Engineer: The target is a putative pterin-4-alpha-carbinolamine dehydratase from Photobacterium: MTSLDKLKCEACHSGSPALSDEALAEHMASLPEWQVVSPNGINRITRVFKFSNYKKAWDFSNKISELAEEEFHHPTIVLEWGEVTVTWWTHDINGIHLNDVICAMNTEKLYKN

The starting design is a 63-residue minibinder: SGRIVIESPQDFRLFRRVQGKDFEKFLAENAGSGLSEDELFDRFMEKHSEAFARIKEEYKFRQ

Predicted starting complex, target first:
């Protein structure tokens, strides 16, 4: 059975559909540590990752940067002492595409406590 | 405390530029400090965060 964590991001352009609220809610059930936020009416999915020191947080941010390059899709990363906040969303559609969910799942794979 | 915000393609480019290679130089500059490598890395990252913020502001000004 193919799961979302084995899927690669697909090309996305301005005509691509955002996930409906129902579809998004279903996917978020498999991402319990992530939250949907809408600071300017644009849905985004975000999670805070905790680390024991800045080096580990820096290394995690590098791995996400590599993921973004590999998938041609980039999140917002806020790197702080012992903490990385990762926010996935798709500018071209002003919302959340399936790619954002896939990237969120792949982001979790990079996290090591 | 240091904070680095990475969201534009330019931010990703700058983040890659200011990491990594400067840590060895920082270790050499602080060889007599008595601090552990982990402590020095934490200090290096704080300094890097400040440098990244300054570079990002310079790019905003040029735009």
């Amino acid at each position: 059975m193919t799961s979302l964590d084995k899927l690669k991001c697909e090309a996305c352009h301005s005509g691509s559909p955002a996930l409906s609220d129902e579809a998004l809610a279903e996917h978020m059930a498999s991402l319990p540590e992530w939250q949907v936020v809408s600071p300017n009416g644009i849905n985004r999915i975000t999670r805070v990752f905790k680390f024991s020191n800045y080096k580990k947080a820096w290394d995690f941010s590098n791995k996400i940067s590599e993921l973004a390059e590999e998938e041609f899709h980039h999140p917002t990363i806020v790197l702080e002492w012992g903490e990385v906040t990762v926010t996935w969303w798709t500018h071209d559609i002003n919302g959340i595409h399936l790619n954002d969910v896939i990237c969120a799942m792949n982001t979790e794979k990079l996290y090591k406590n | 405390s240091g904070r680095i915000v990475i969201e534009s393609p330019q931010d990703f480019r700058l983040f890659r530029r200011v990491q990594g290679k400067d840590f060895e130089k920082f270790l050499a500059e602080n060889a007599g400090s008595g601090l552990s490598e982990d402590e020095l890395f934490d200090r290096f990252m704080e300094k890097h965060s400040e440098a990244f913020a300054r570079i990002k502001e310079e790019y905003k000004f040029r735009q």

Where do they meet?

Analyst: The binder's strand pairs with a target strand, Ile4 and Ile6 making backbone hydrogen bonds to target Leu79 and Ile77. On the binder's first helix, Phe12 lies against target Ser65, His74, Pro75 and Ile77, and Phe15 against Trp58, Ser61, Asn62 and Leu79. From its third helix, Phe41 and Met45 together cover target Tyr54, Lys55 and Trp58. All structures and outcomes here are computed, not measured.

Engineer: What happens with binder Gln10 to Ala, Leu14 to Phe, Phe26 to Tyr and Phe61 to Tyr?

Analyst: The variant ranks about the same, so the starting design remains the baseline, our best so far. These helical positions make no lasting contact with the target before or after, which probably explains the tolerance.

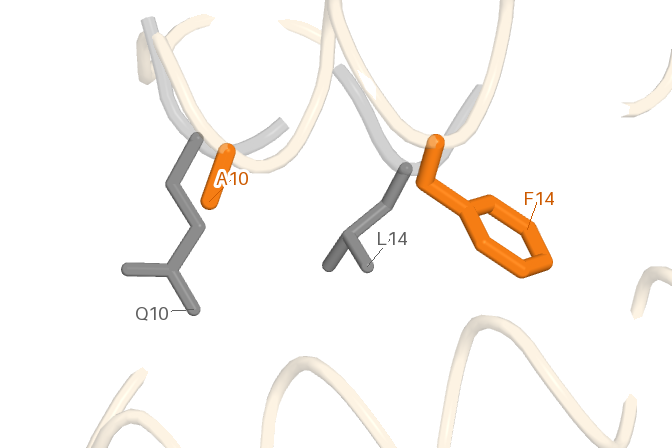
Binder Gln10 to Ala and Leu14 to Phe, with old side chains gray and new ones orange; target residues, blue in close-ups, are too distant to appear. In every panel, a dashed line is a polar contact in that particular model; some don't hold up in repeat predictions, and the text doesn't count them.

Engineer: And Ile4 to Thr, Phe15 to Asn, Asp42 to Leu and Met45 to Leu?

Analyst: That ranks far worse, and the model cannot place the binder reliably. Ile4, Phe15 and Met45 provide nonpolar contacts across target Leu79, Trp58 and Tyr54. Making two of them smaller and polar plausibly undermines that surface, though this step isolates no mutation.

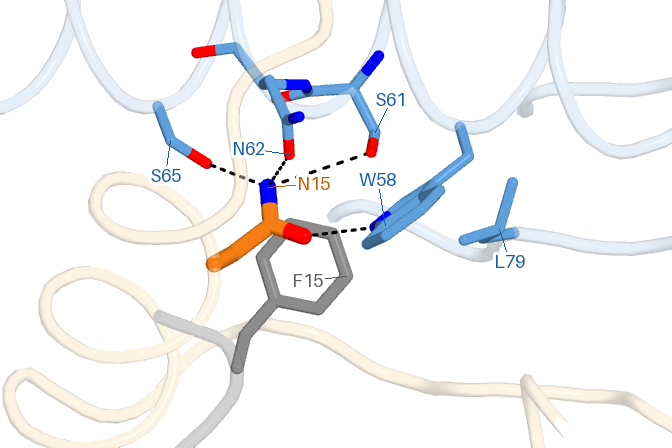
Binder Phe15 to Asn, with target Trp58, Ser61, Asn62 and Leu79.

Engineer: What about Gln19 to Phe, Lys21 to Arg, Ser49 to Gln and Glu57 to Ala?

Analyst: By the model, this is far less likely to bind, and no dependable pose emerges. Of the original residues, only Gln19, in a binder loop, even grazes the target, at Trp58. The contacts don't explain so large a drop.

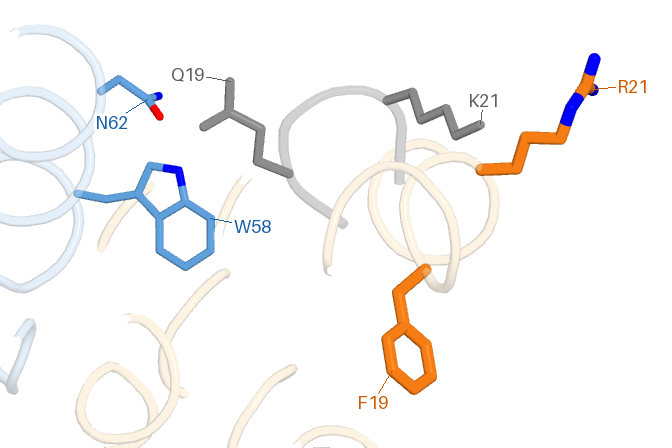
Binder Lys21 to Arg and Gln19 to Phe, overlaid on the earlier pose, with target Trp58 and Asn62.

Engineer: How does Phe12 to Leu fare?

Analyst: It is predicted to improve binding greatly and becomes the baseline. Leucine keeps the contact with target Ser65 and trades His74, Pro75 and Ile77 for Glu69. Binder Phe15 and Arg16 now also reach Ser65, Arg16 with a hydrogen bond, while binder Glu7 leaves target Thr76. My inference is that removing the bulky ring lets the first helix settle better against the target's helix.

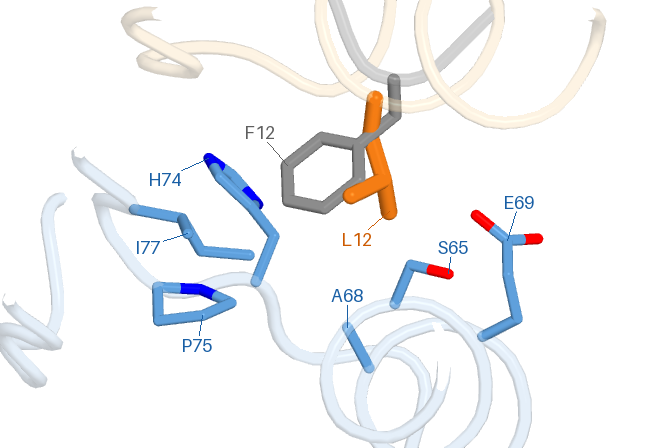
Binder Phe12 to Leu, among target Ser65, Glu69, His74, Pro75 and Ile77.

Engineer: From there, what do Leu12 to Phe, Arg16 to Ile, His48 to Asn and Lys60 to Arg do?

Analyst: They come out behind in the prediction. The ring returns to target His74, Pro75 and Ile77. Ile16 still touches target Ser65 and Glu69, but lacks arginine's hydrogen bonds to Ser65 and its reach to Glu66. Either change could be responsible; binder positions 48 and 60 stay off the interface.

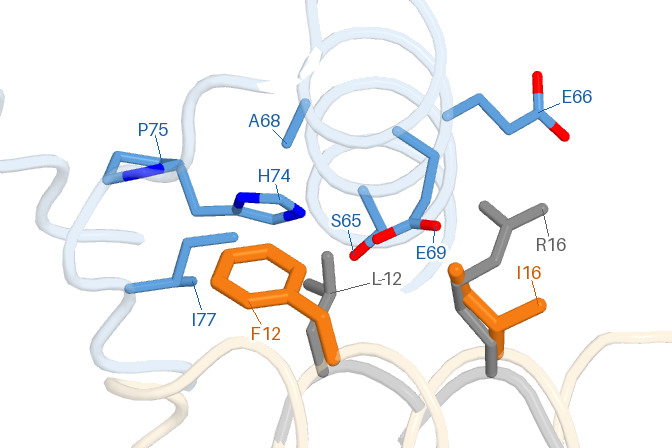
Binder Leu12 to Phe and Arg16 to Ile, with target Ser65, Glu66, Glu69 and His74.

Engineer: And Gly2 to Ile?

Analyst: It ranks far worse. This loop position keeps its backbone hydrogen bond to target Tyr54, but farther away, target Ser65 loses its contact with binder Phe15 and a hydrogen bond from Arg16. A bulky, branched side chain just before the strand may shift how the binder sits.

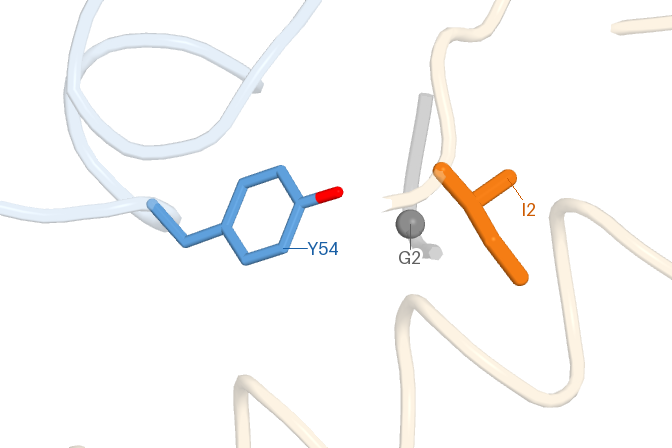
Binder Gly2 to Ile, beside target Tyr54.

Engineer: What comes of Arg3 to Tyr, Ile6 to Val, Phe15 to His and Arg16 to Asn?

Analyst: The set is predicted to impair binding severely, leaving the pose uncertain. In the baseline, Arg3 lies along target Val78 and Glu80, Ile6 pairs with Ile77, and Phe15 and Arg16 hold the target's helix. Disturbing both strand and helix contacts may be too much, but I can't apportion the loss.

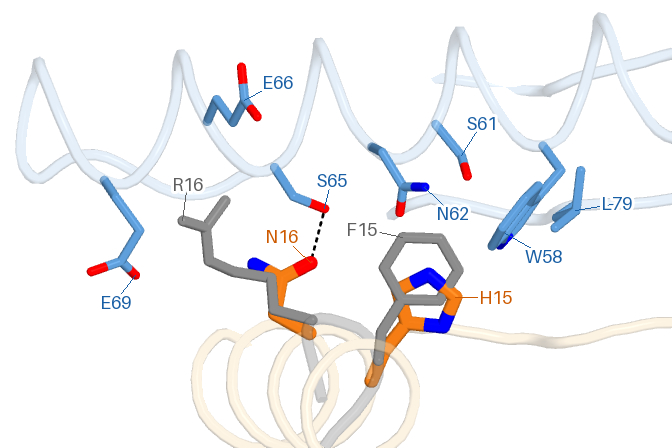
Binder Arg16 to Asn and Phe15 to His, with target Trp58, Asn62, Ser65 and Glu69.

Engineer: What does Arg16 to Ala do alone?

Analyst: It falls far behind in the prediction. Arginine hydrogen-bonds to target Ser65 and rests against Glu66 and Glu69, whereas alanine keeps none of this. Binder Phe15 also loses target Asn62 and Ser65. This step isolates Arg16, and suggests that a long, positive side chain suits this acidic stretch of helix.

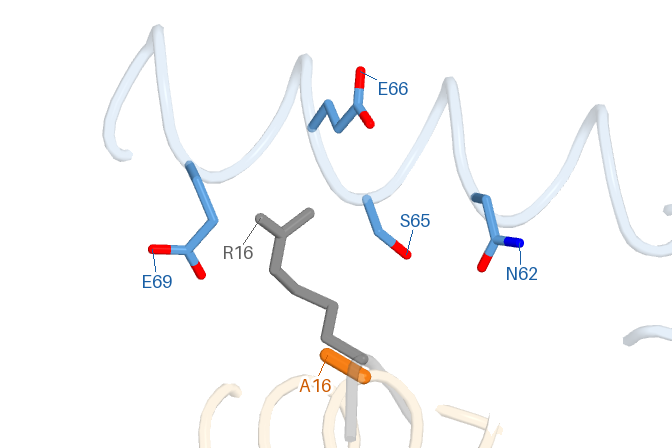
Binder Arg16 to Ala, facing target Asn62, Ser65, Glu66 and Glu69.

Engineer: How about Gly2 to Pro?

Analyst: The prediction is essentially level, so glycine stays. The backbone bond to target Tyr54 persists. Binder Val18 gains target Trp58 while binder Arg3 leaves Val78 and Glu80, perhaps an even trade. Since rigid proline is tolerated, glycine's flexibility seems unnecessary, and isoleucine's trouble may be its shape.

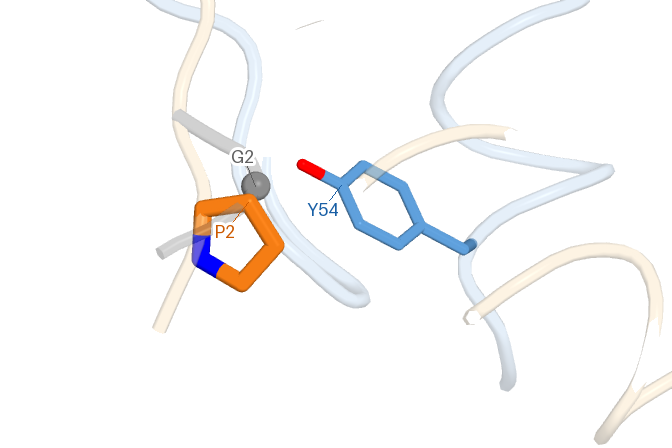
Binder Gly2 to Pro, beside target Tyr54.

Engineer: And Asp42 to Leu by itself?

Analyst: That is less likely to bind, by the model. Aspartate, on the third helix, hydrogen-bonds to target Trp81; leucine substitutes nonpolar contact with Tyr54 and Trp81. A salt bridge appears between binder Arg3 and target Glu80, and Phe15 slips off target Ser65. The polar bond seems worth more here than extra packing.

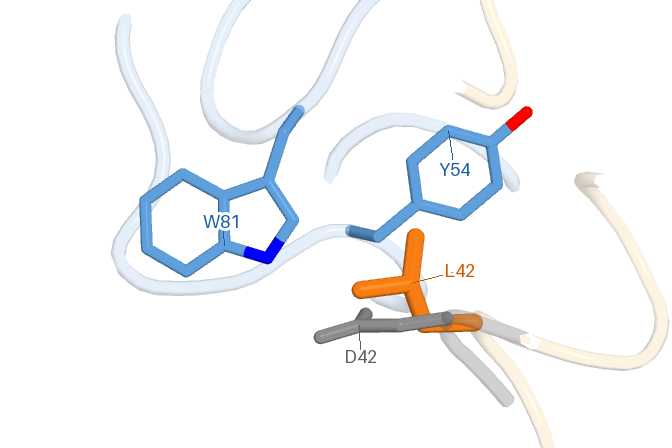
Binder Asp42 to Leu, with target Tyr54 and Trp81.

Engineer: What about Gln19 to Val?

Analyst: It ranks far worse. Valine sits against target Trp58, which glutamine only brushes, and binder Asp38 gains a hydrogen bond to target Asn53. Those gains don't explain the result. Possibly a branched, nonpolar residue suits this loop poorly.

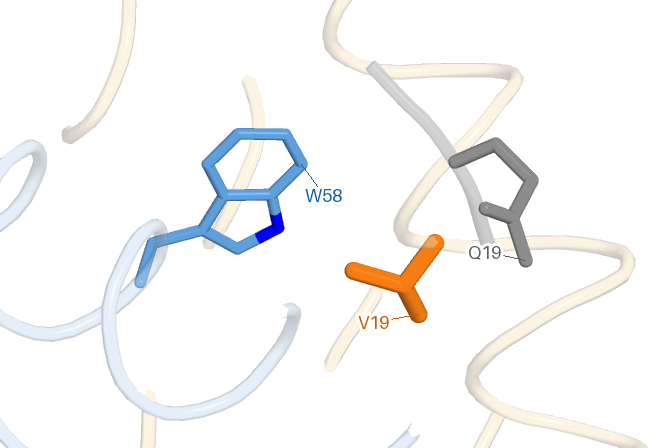
Binder Gln19 to Val near target Trp58, with the old binder overlaid on the new pose.

Engineer: Suppose we combine Leu12 to Asn, Arg16 to Ser, Gln19 to Val and Gly20 to Glu?

Analyst: Binding is predicted to be greatly impaired. Asn12 hydrogen-bonds to target Asn62, and binder Arg13 forms a salt bridge with Glu69, but Ser16 lacks arginine's bonds and Phe15 loses target Ser61 and Asn62. Val19 meets target Trp58, while Glu20 has no stable partner. The first helix appears to shift, and the set repeats two changes that are costly alone: removing Arg16 and adding Val19.

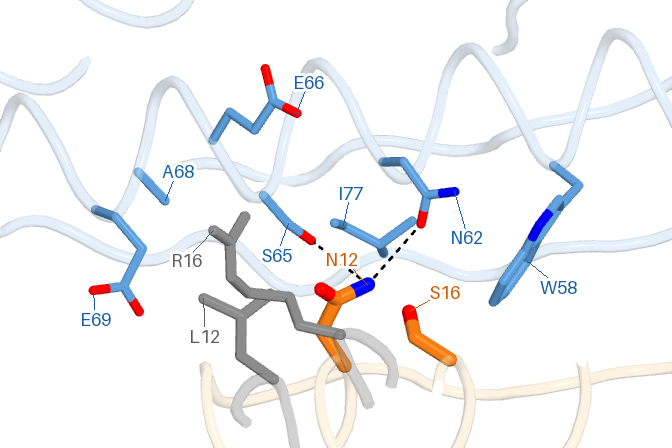
Binder Leu12 to Asn and Arg16 to Ser, with target Trp58, Asn62, Ser65 and Glu69.

Engineer: How do Gln10 to Lys, Leu12 to Phe, Ser49 to Gln and Ala51 to Thr compare?

Analyst: They come out far behind in the prediction. Phe12 again reaches target His74, Pro75 and Ile77, binder Glu7 returns to Thr76, and Arg16 loses a hydrogen bond to Ser65. This largely reverses the leucine rearrangement. With the other three positions off the interface, phenylalanine is the likeliest cause, though they may contribute.

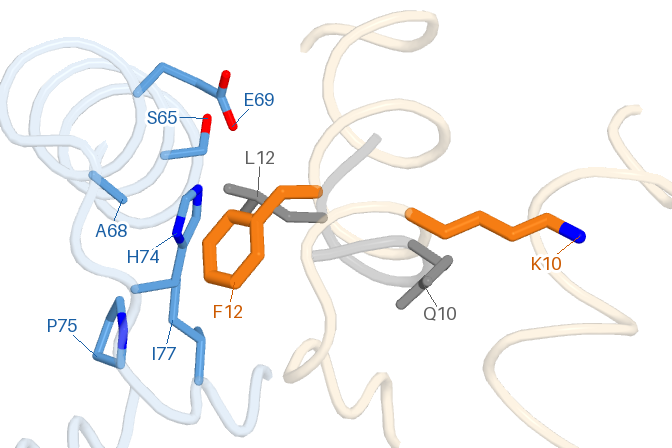
Binder Leu12 to Phe and Gln10 to Lys, with target Ser65, His74, Pro75 and Ile77.

Engineer: And Gly2 to Ser, Arg3 to Glu, Ser8 to Ala and Phe41 to Val?

Analyst: The model finds this far less likely to bind and gives no trustworthy pose. Glu3 would put a negative charge near target Glu80, and valine probably cannot span target Tyr54, Lys55 and Trp58 as Phe41 does. Neither explanation is tested separately.

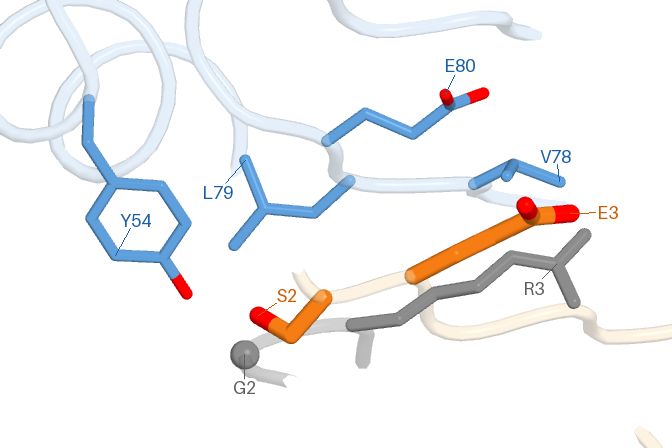
Binder Arg3 to Glu and Gly2 to Ser, with target Tyr54, Val78, Leu79 and Glu80.

Engineer: What happens with Ile4 to Thr, Phe15 to Ile, Arg16 to Gln and Gln19 to Arg?

Analyst: That ranks far worse, with the binder's placement unresolved. It removes the ring beside target Trp58, the positive charge near Glu66 and Glu69, and some nonpolar surface against Leu79. Any of these could matter, so the step says little about Arg19.

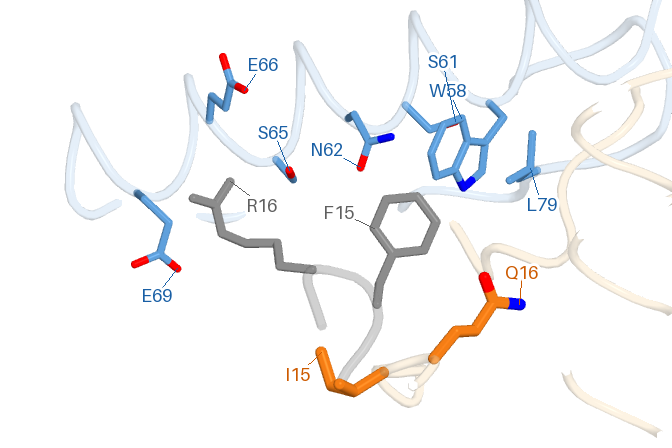
Binder Phe15 to Ile and Arg16 to Gln, overlaid on the earlier pose, with target Trp58, Ser65, Glu69 and Leu79.

Engineer: And Gln19 to Met?

Analyst: It is predicted to impair binding sharply. Methionine leans on target Trp58, but binder Phe15 loses Ser65, and Arg16 loses Glu69 and a hydrogen bond to Ser65. As with valine, closer nonpolar contact here accompanies a poorer prediction, perhaps because it draws the loop out of position.

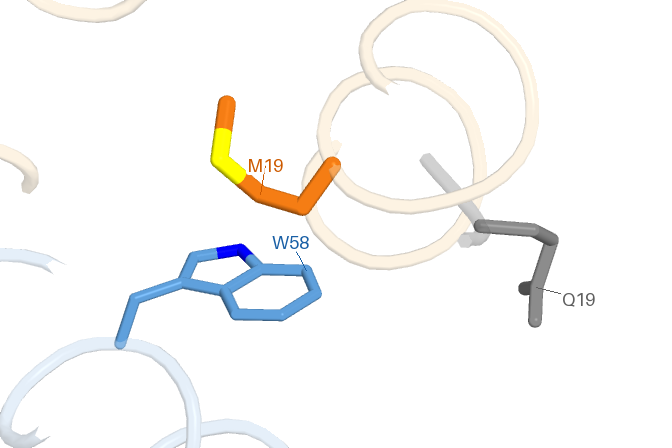
Binder Gln19 to Met near target Trp58, with the old binder overlaid on the new pose.

Engineer: What about Gly2 to Val, Ile4 to Arg, Leu12 to Met and Arg16 to Asn?

Analyst: This lands far behind in the prediction, without a reliable complex. Arg4 puts charge where isoleucine meets target Leu79, Val2 resembles the unfavorable Ile2, and Asn16 lacks arginine's reach and charge. These are plausible liabilities, and Met12 cannot be judged among them.

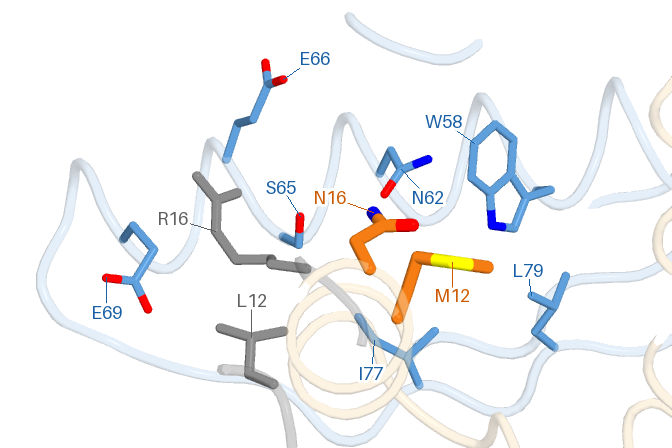
Binder Arg16 to Asn and Leu12 to Met, overlaid on the earlier pose, with target Ser65, Glu66, Glu69 and Ile77.

Engineer: How do Arg3 to Lys, Leu12 to Thr, Gln19 to Arg and Ser49 to Ala fare?

Analyst: Together they rank better and become the baseline. Lys3 preserves the positive charge and the contacts with target Val78 and Glu80. Thr12 keeps target Ser65 and Glu69 and adds His74. Arg19 only skims target Trp58, and Ala49 stays off the interface. Threonine's compact, partly polar side chain may suit its polar neighbors, but no single mutation can take credit. Target Ser65 loses its Phe15 contact and an Arg16 hydrogen bond, so those losses alone probably don't explain the earlier setbacks.

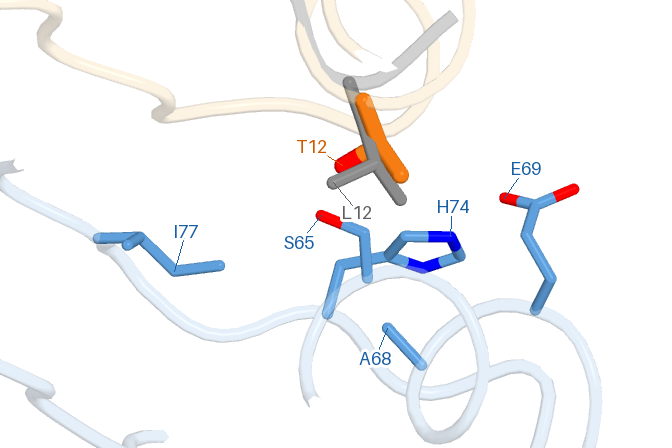
Binder Leu12 to Thr, among target Ser65, Ala68, Glu69, His74 and Ile77.

Engineer: Which design is best overall?

Analyst: That last one, which ranks far better than the start and has a confidently predicted interface. It carries Arg3 to Lys, Phe12 to Thr, Gln19 to Arg and Ser49 to Ala: SGKIVIESPQDTRLFRRVRGKDFEKFLAENAGSGLSEDELFDRFMEKHAEAFARIKEEYKFRQ

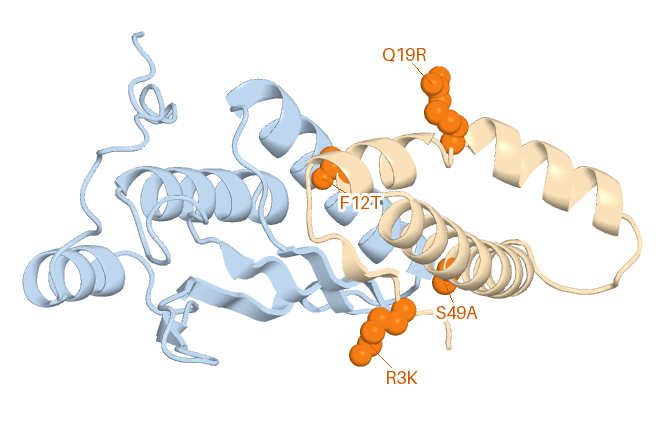
The final complex, with the target pale blue, the binder pale orange and side chains that differ from the start as orange spheres.

Engineer: So what does this target want from a binder?

Analyst: Single mutations give the clearest evidence. The predictions favor something smaller than phenylalanine at binder position 12, either leucine or, in the final combination, threonine. They also favor a long, positive Arg16 beside target Ser65 and Glu69, and Asp42 as a hydrogen-bond partner for Trp81.

The favored designs all pair binder Ile4 and Ile6 with target Leu79 and Ile77, rest Val5 on Val78, and hold a positive residue at position 3 near Glu80. Their large nonpolar Phe15, Phe41 and Met45 cover the patch around target Trp58 and Tyr54. Support for these is less direct, coming from contacts and combined mutations.

The predictions argue against isoleucine at binder position 2, valine or methionine at 19, leucine at 42, and trimming Arg16. At positions 19 and 42, they favor polar side chains even though nonpolar ones pack more against the target.